How does a binder grip a patch of loops and short helical stretches where greasy side chains, charges and exposed backbone lie side by side? It has to cover the nonpolar groups while offering partners to the polar ones it takes out of water. That is the problem facing a nanobody against this acetyltransferase from Pseudomonadota.

The target: MKSLLLLGGGGHCHACIDVIEAEAMYRIAGIIQPPADGMESILGYQILGSDEDLPSLLTQIPLALITVGQIKSPETRKRLFSIIKKNGGQLPVVKSPDAYCSRHATLGEGTILMHGSLINANACIGENCIINSHALIEHDARVAAHCHVSTGARINGGVSISEGCFIGSGAVIREGVEIGSGAIIGAGQIVMRDVPSGQIVRHRYD

The starting nanobody: QVQLQESGGGLVQAGGSLRLSCAASGSIIADANVGWYRQAPGKQREFVAISIVDIEVTAGSVKGRFTISRDNAKNTVYLQMNSLEPEDTAVYYCNVLKDGQNYWGQGTQVTVSA

Structure prediction before any mutation:
């Protein structure tokens, strides 16, 4: 069983640990956190250092998963992905045994499928994505790199989601809609039309 | 009730060596993640070395000088410390992670004189 380094020790890391333990393909070596967090361990796993220690650690533990969450910006996850690749690291795909991923779908490096997520036929998921618990990615959907499709979101057939997007919990994206890069879709939104790059779509109840 | 007891600390001159031992009161070392951490006065506790079933990893600051090992039959973890420097002065703590349970020793003082 190969050793896996986790980058980020927040709440998303807790959920990732549960998926990794359930998949049982990797042994968690330890966790990288920003300095001064004060935490001794996270669900029993030890802190091995900060981002500054990554070049040394990656020569000894070359497999890594980014366990920092993503809501307002993909930039932290993108930066960490770049650091890992620059230092010769590899990011495996991690899948819950309770997720269904079609044999006709593709998944990019460093993407995680959380519990109960479903990736349907001919869907294409880029690198470094979070496909969160019970998220549905329907047939022929495209999700580009560095996206977070949050808990229970429904990405209908043929939807195209560009790089760095956040799709909020329980959002529903109509078939064929195109979501521009860096867009943020609020929780529970029903998106019926294309969304421009960088746009934030929120509930309109005032 | 599992306890960890460190020993082997003390005063040593720069360039010297020490071997730290960590004895567990129960059979918990096998298939565990085991490690050594240290805390210098006024500083946060920092990673020194870990041993996972398939790999040993050391912090960059002690790489090539410190070596972690374990003896499962003796239920003991070791830290061999060579080429000691004054900045290695700290309290050294043993750590064992087994079955979701973290165990820490009480620490042993290492003092390296110039």
């Amino acid at each position: 069983m190969k050793s896996l380094l986790l980058l980020g020790g927040g709440g998303h890391c807790h959920a990732c640990i549960d998926v990794i333990e359930a998949e049982a393909m990797y042994r968690i070596a330890g966790i990288i956190q920003p300095p001064a967090d004060g935490m001794e361990s996270i669900l029993g796993y030890q802190i091995l250092g900060s981002d500054e220690d990554l070049p040394s650690l990656l020569t000894q533990i070359p497999l890594a998963l980014i366990t920092v969450g993503q809501i307002k910006s993909p930039e932290t996850r993108k930066r960490l992905f770049s650091i890992i690749k620059k230092n010769g690291g590899q990011l495996p795909v991690v899948k819950s045994p309770d997720a269904y991923c079609s044999r006709h779908a593709t998944l990019g490096e460093g993407t995680i499928l959380m519990h109960g997520s479903l990736i349907n036929a001919n869907a294409c998921i880029g690198e470094n994505c979070i496909i969160n618990s019970h998220a549905l990615i329907e047939h022929d959907a495209r999700v580009a790199a560095h996206c977070h499709v949050s808990t229970g979101a429904r990405i209908n057939g043929g939807v195209s989601i560009s790089e760095g997007c956040f799709i909020g919990s329980g959002a529903v994206i109509r078939e064929g809609v195109e979501i521009g890069s860096g867009a943020i879709i609020g929780a529970g939104q029903i998106v019926m039309r294309d969304v421009p790059s960088g746009q934030i779509v929120r509930h309109r109840y005032d | 009730q599992v306890q960890l007891q460190e020993s082997g600390g003390g005063l040593v001159q720069a360039g010297g060596s020490l071997r730290l031992s960590c004895a567990a009161s129960g059979s918990i070392i096998a298939d565990a993640n085991v490690g050594w951490y240290r805390q210098a006065p006024g500083k946060q506790r920092e990673f020194v070395a870990i041993s996972i079933v398939d790999i040993e990893v050391t912090a960059g600051s002690v790489k090539g000088r410190f070596t972690i090992s374990r003896d499962n039959a003796k239920n003991t973890v070791y830290l061999q410390m060579n080429s000691l420097e004054p900045e290695d002065t700290a309290v050294y703590y043993c750590n064992v992670l087994k079955d979701g349970q973290n165990y820490w020793g009480q620490g042993t003082q290492v003092t390296v004189s110039a």

Every structure here, and every verdict on binding drawn from it, is computed rather than measured. Numbering runs sequentially along each chain, not by an antibody scheme. Each mutant is made from, and compared with, the best design so far, called the working design.

What does I52->V/N95->H do to the starting nanobody?

Prediction: A large loss. Binder I52, in CDR2, rests against target R27 and A29, while N95, in CDR3, hydrogen-bonds to target Q46. The mutant cannot be placed reliably on the target, so there are no new contacts to show which substitution is responsible.

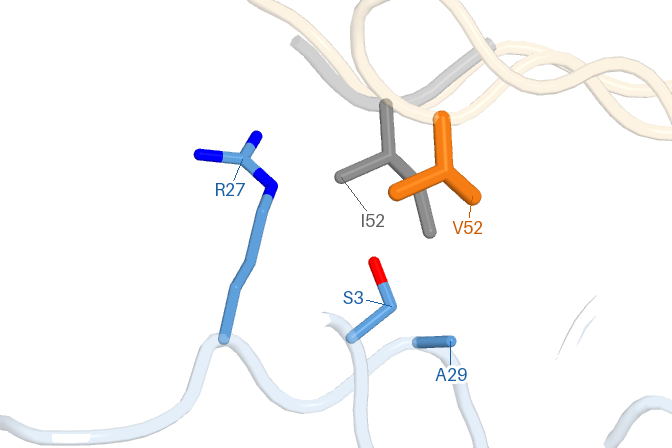
I52->V near target S3, R27 and A29, with the old side chain gray, the new one orange and target residues blue. Only one of the repeated predictions is pictured each time, with dashes for its possible hydrogen bonds; the description keeps to bonds found in a majority of the models.

How does D54->W/E56->S, both in CDR2, fare?

Prediction: The modelled interface deteriorates sharply, leaving no dependable binding pose. Beforehand, binder D54 has no steady partner and E56 only grazes target Q60, so the contacts do not explain the result.

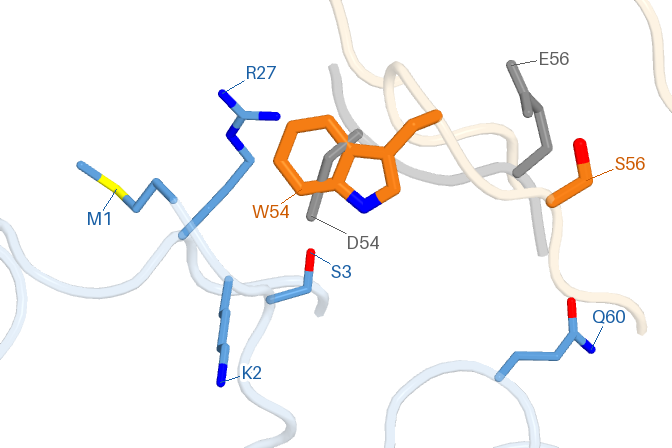
D54->W/E56->S with target M1, K2, S3, R27 and Q60.

What about D54->H/V57->S?

Prediction: This pair is strongly deleterious, and the mutant finds no settled position. Binder V57, in CDR2, lies against target Q60 and I61. Serine would plausibly cover that isoleucine poorly, although the histidine may also contribute.

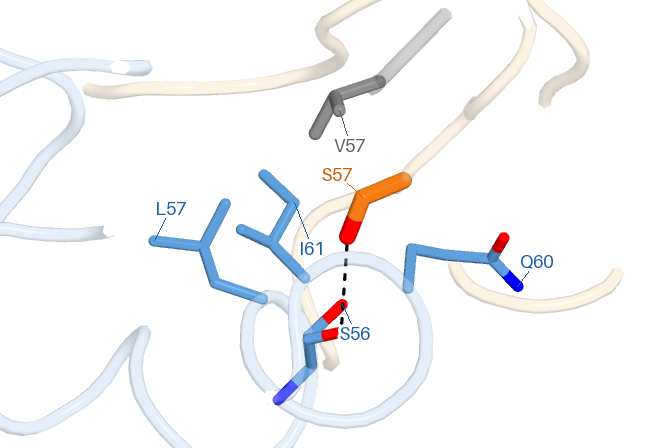
V57->S beside target S56, L57, Q60 and I61.

What follows from I52->L/L97->V?

Prediction: The modelled interface improves. Binder L52 keeps the contact with target A29 and gives up R27. In CDR3, V97 lies against target G44 and Q46, where leucine met G44 and Y45. Both positions stay aliphatic, suggesting a better fit of shape at one or both. These substitutions enter the working design.

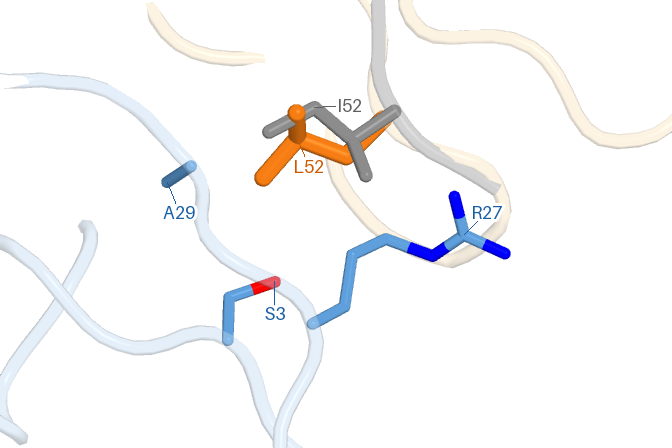
I52->L beside target S3, R27 and A29.

How does the interface respond to T58->Y/N102->D?

Prediction: A large gain. Binder residue 58 hydrogen-bonds to target Q60 through its backbone, both before and after. In CDR3, N102 already bonds to target S41, and D102 keeps that bond while also engaging the serine's backbone. A carboxylate accepts hydrogen bonds well from hydroxyls and backbone NH groups, which may explain the gain, though the tyrosine's share is unknown. Framework Q44 and K63 also come to rest on target P35 and Q60, respectively. Both substitutions are carried forward.

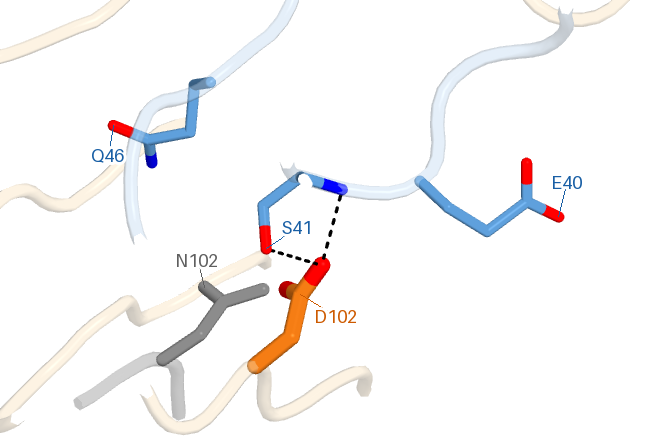
N102->D with target E40, S41 and Q46.

What happens with I50->Y/L52->Y in CDR2?

Prediction: The pair is highly deleterious, and no reliable complex emerges. In the working design, binder I50 covers target Q46 and L48, and L52 meets target A29. Aromatic rings may be too bulky here, but either one alone could be the cause.

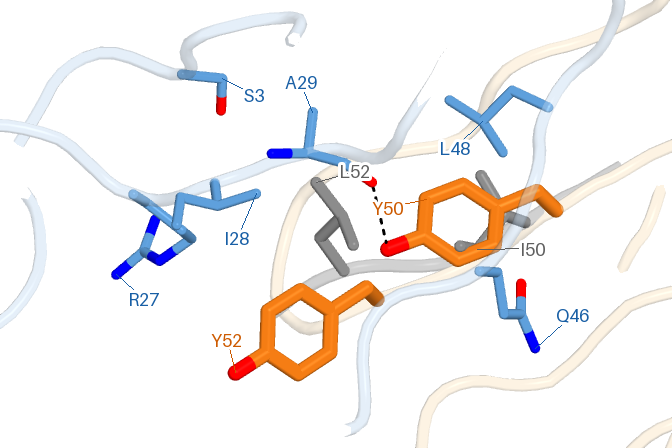
I50->Y/L52->Y near target R27, A29, Q46 and L48.

Where does V53->D/V97->T lead?

Prediction: To a loss. Binder V53 hardly reaches target R27, whereas D53 forms a salt bridge with it. Binder T97 stays against target G44 and bonds to its backbone, but leaves Q46. Elsewhere, binder D54 loses the salt bridge it now makes with R27, Q44 leaves target P35, and D102 trades the backbone of target S41 for Q46. The new polar contacts apparently fail to repay those displaced.

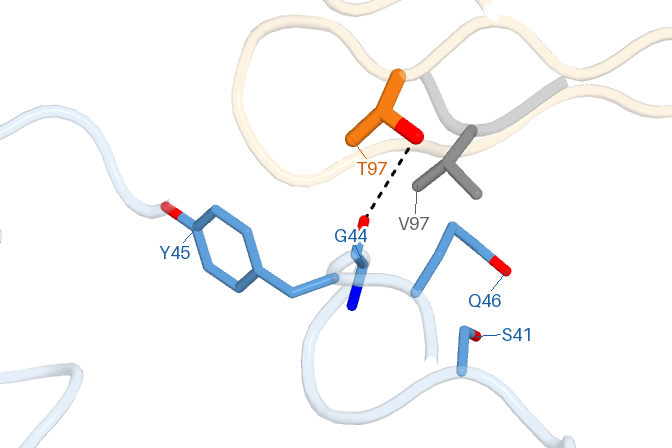
V97->T among target S41, G44, Y45 and Q46.

And E56->S/V57->D?

Prediction: A large loss, with no trustworthy pose. Binder E56 only brushes target Q60, but V57 covers Q60 and I61. Burying a carboxylate against isoleucine is likely to be costly, which fits the earlier serine at 57. Still, E56->S has also appeared in a losing pair, so neither is isolated.

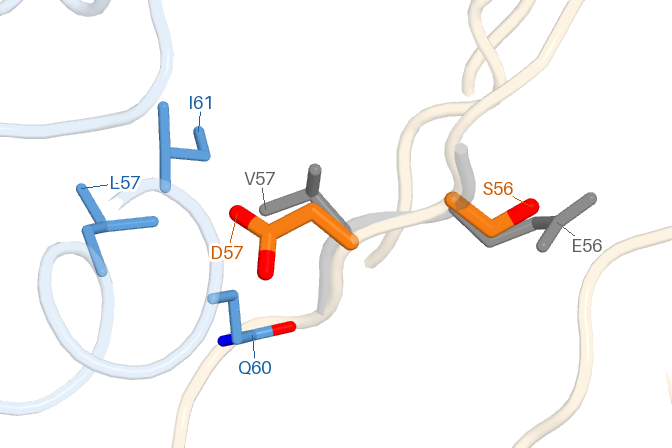
E56->S/V57->D laid onto the working design's pose, beside target L57, Q60 and I61.

What is the effect of D54->L/N95->Y?

Prediction: The modelled interface deteriorates greatly. Binder L54 cannot keep the salt bridge to target R27 and merely skims M1. Binder Y95 leans on target Q46 and bonds to S41, replacing asparagine's hydrogen bond to Q46. The framework gains contacts with target D37 and E40 but loses M39 and P35, and binder D102 releases the S41 backbone. The original polar pairings seem to be worth more than their replacements.

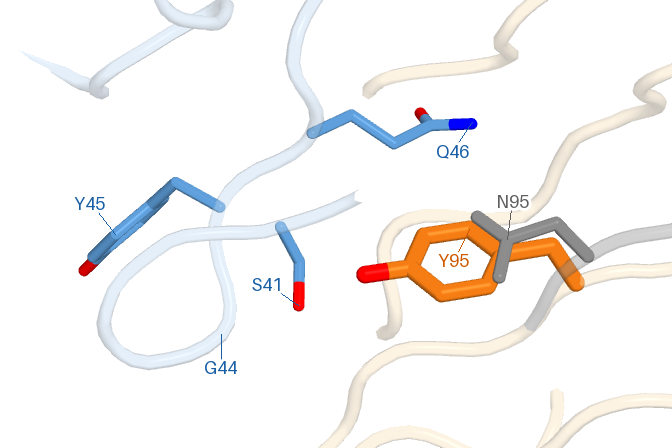
N95->Y with target S41, G44, Y45 and Q46.

How does N33->I/D102->E compare?

Prediction: It is strongly deleterious. In CDR1, the backbone of N33 bonds to target Q46, while I33 has no lasting contact. Binder E102 bonds to Q46 in place of target S41, and binder V97 slips off Q46. Glutamate preserves the charge, so any harm at 102 probably comes from its extra length.

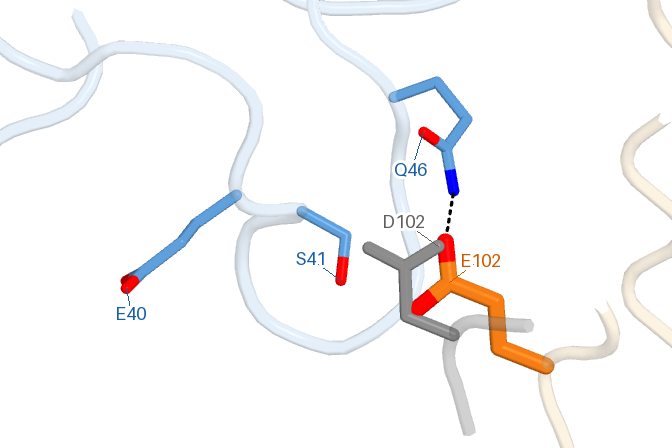
D102->E near target E40, S41 and Q46.

What comes of I50->R/Y58->F?

Prediction: A loss. Binder R50 still lies on target Q46 and L48, and F58 retains the backbone bond to target Q60. The differences are indirect: binder Q44 leaves target P35, D54 loses its bridge to target R27, and N95 its bond to target Q46. New bonds from binder K63 to target T59 and from binder D102 to target Q46 apparently do not compensate.

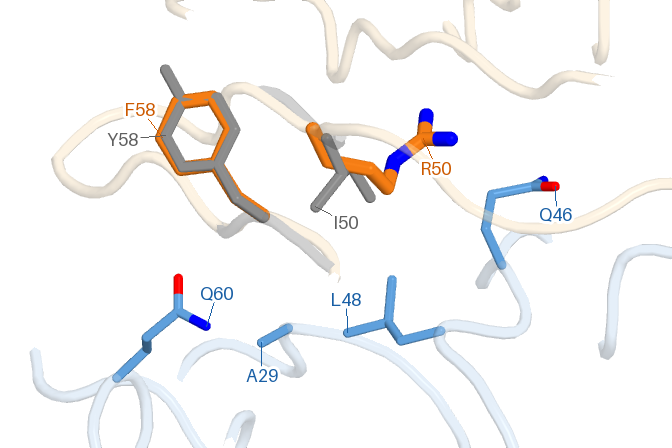
I50->R/Y58->F with target A29, Q46, L48 and Q60.

What if the mutant is V57->D/Y58->W?

Prediction: The loss is large, and the binder has no well-defined placement. The bond from binder Y58 to target Q60 uses backbone, which tryptophan could in principle supply. Suspicion therefore falls on removing valine from target Q60 and I61, since every polar replacement at 57 accompanies a large loss, though always with a second substitution.

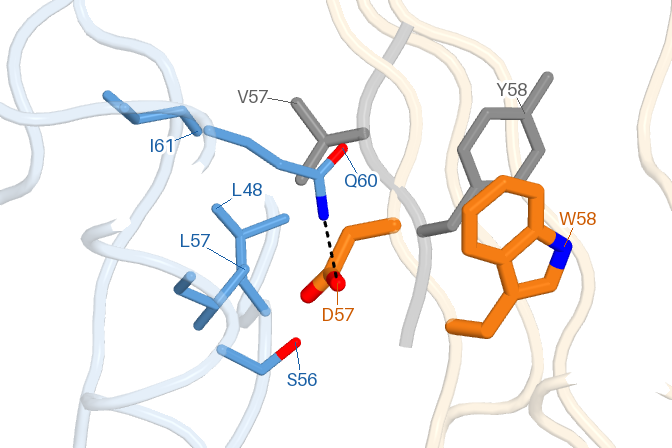
V57->D/Y58->W near target L48, S56, L57, Q60 and I61.

What do we get from G35->T/G100->Q?

Prediction: An essentially neutral result. Binder G35, in CDR1, and G100, in CDR3, scarcely meet target Q46 and G44, respectively. Now T35 hydrogen-bonds to Q46 and Q100 rests on target L43. Perhaps stripping water from these polar side chains costs what the contacts earn. The working design stays as it is.

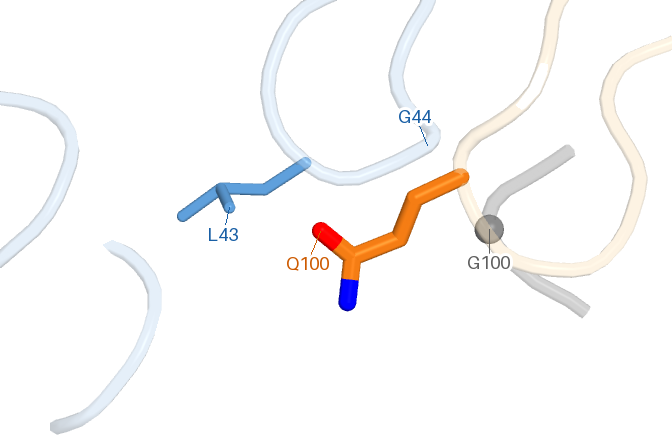
G100->Q beside target L43 and G44.

How does G100->S/D102->S turn out?

Prediction: The modelled interface deteriorates. Binder S100 makes only glancing contact with target E21, L43 and G44. Binder S102 lacks aspartate's hydrogen bonds to target S41, a plausible source of the loss. Binder D54 also swaps its bridge to target R27 for a bond to S3, and binder Q44 leaves target P35.

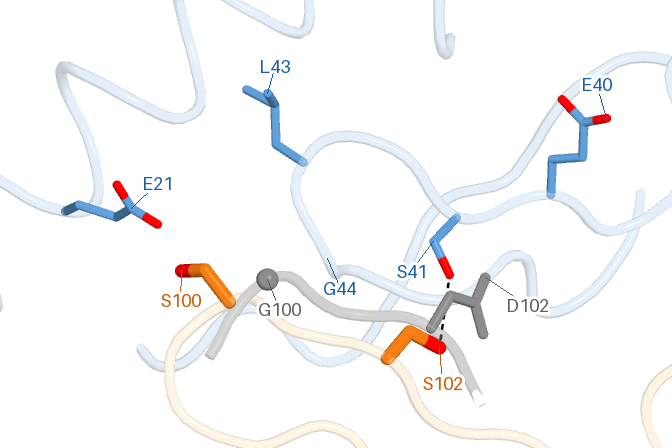
G100->S/D102->S with target E21, E40, S41, L43 and G44.

What does V53->P/G100->L bring?

Prediction: The pair is beneficial. Binder P53 settles against target R27, which valine hardly reached, and L100 lies on target L43, where glycine only skimmed G44. Leucine against leucine buries nonpolar surface without a polar group to dehydrate, which may distinguish it from the earlier glutamine. Either substitution could contribute, and both join the working design.

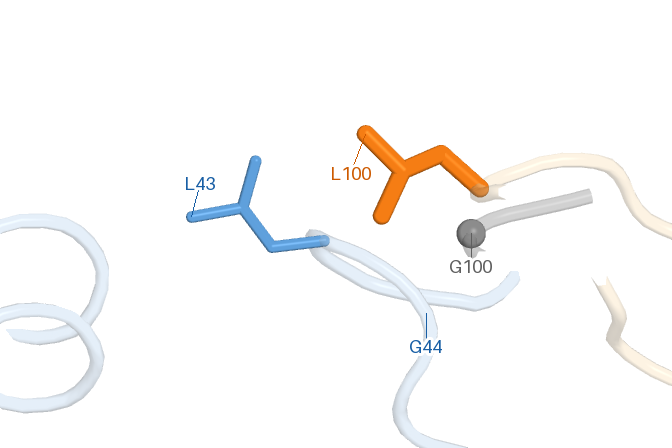
G100->L beside target L43 and G44.

And how does P53->D/A59->T fare?

Prediction: It is about neutral, so neither substitution is kept. Binder D53 lies against target R27 as proline does and adds a salt bridge, while binder N33 loses its backbone bond to target Q46. Binder residue 59 remains at the fringe, near target S56. This tolerance of aspartate hints that threonine was the costlier half of V53->D/V97->T, though the backgrounds differ.

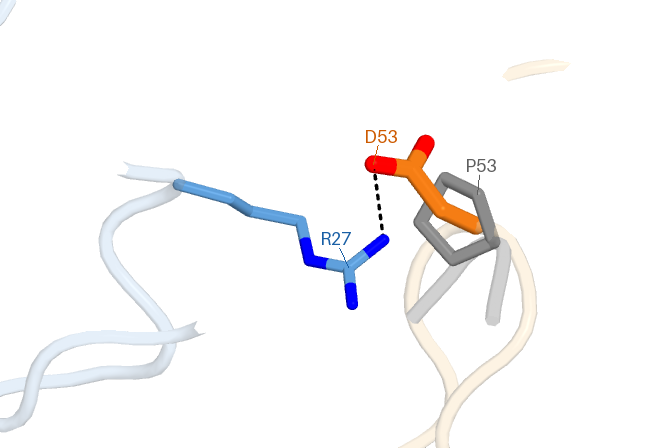
P53->D beside target R27.

The best design overall carries I52->L/V53->P/T58->Y/L97->V/G100->L/N102->D. It shows a large predicted gain over the start, and its interface is modelled with confidence.

Its sequence: QVQLQESGGGLVQAGGSLRLSCAASGSIIADANVGWYRQAPGKQREFVAISLPDIEVYAGSVKGRFTISRDNAKNTVYLQMNSLEPEDTAVYYCNVVKDLQDYWGQGTQVTVSA

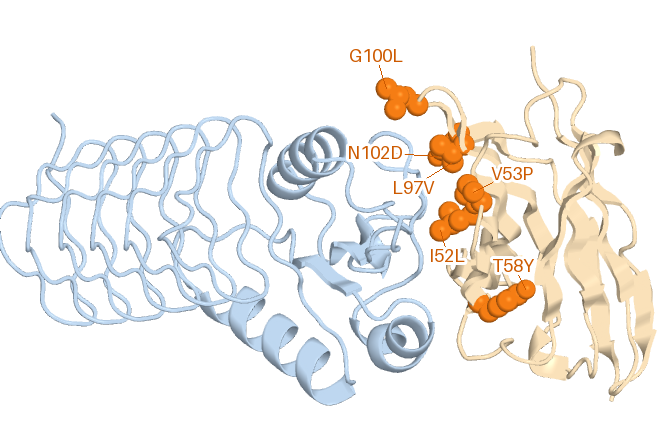
The whole final complex, with the target pale blue, the binder pale orange and side chains that differ from the start as orange spheres.

So what does this target want from a binder? Because the substitutions come in pairs, each preference is an inference. Along the target loop from S41 to Q46, the predictions favor short polar side chains beside aliphatic ones. Binder D102 holds target S41 despite the like charge of nearby E40, and binder N95 and the N33 backbone bond to target Q46. Binder V97 fits against target S41, G44 and Q46, and L100 covers target L43.

In CDR2, they favor modest aliphatic side chains: I50 on target Q46 and L48, L52 on target A29, and V57 on target I61. Binder D54 supplies an acid for target R27, and Y58 offers its backbone to target Q60, while position 53 appears to accept proline or aspartate. The framework aromatics Y37 and F47, never varied, cover target M39 and L48.

The predictions disfavor pairs that bring rings to binder positions 50 and 52 or to 95, a polar residue to 57, or a replacement for aspartate at 54 or 102. They also give little reward for a new hydrogen bond or salt bridge that comes at the expense of those already in place.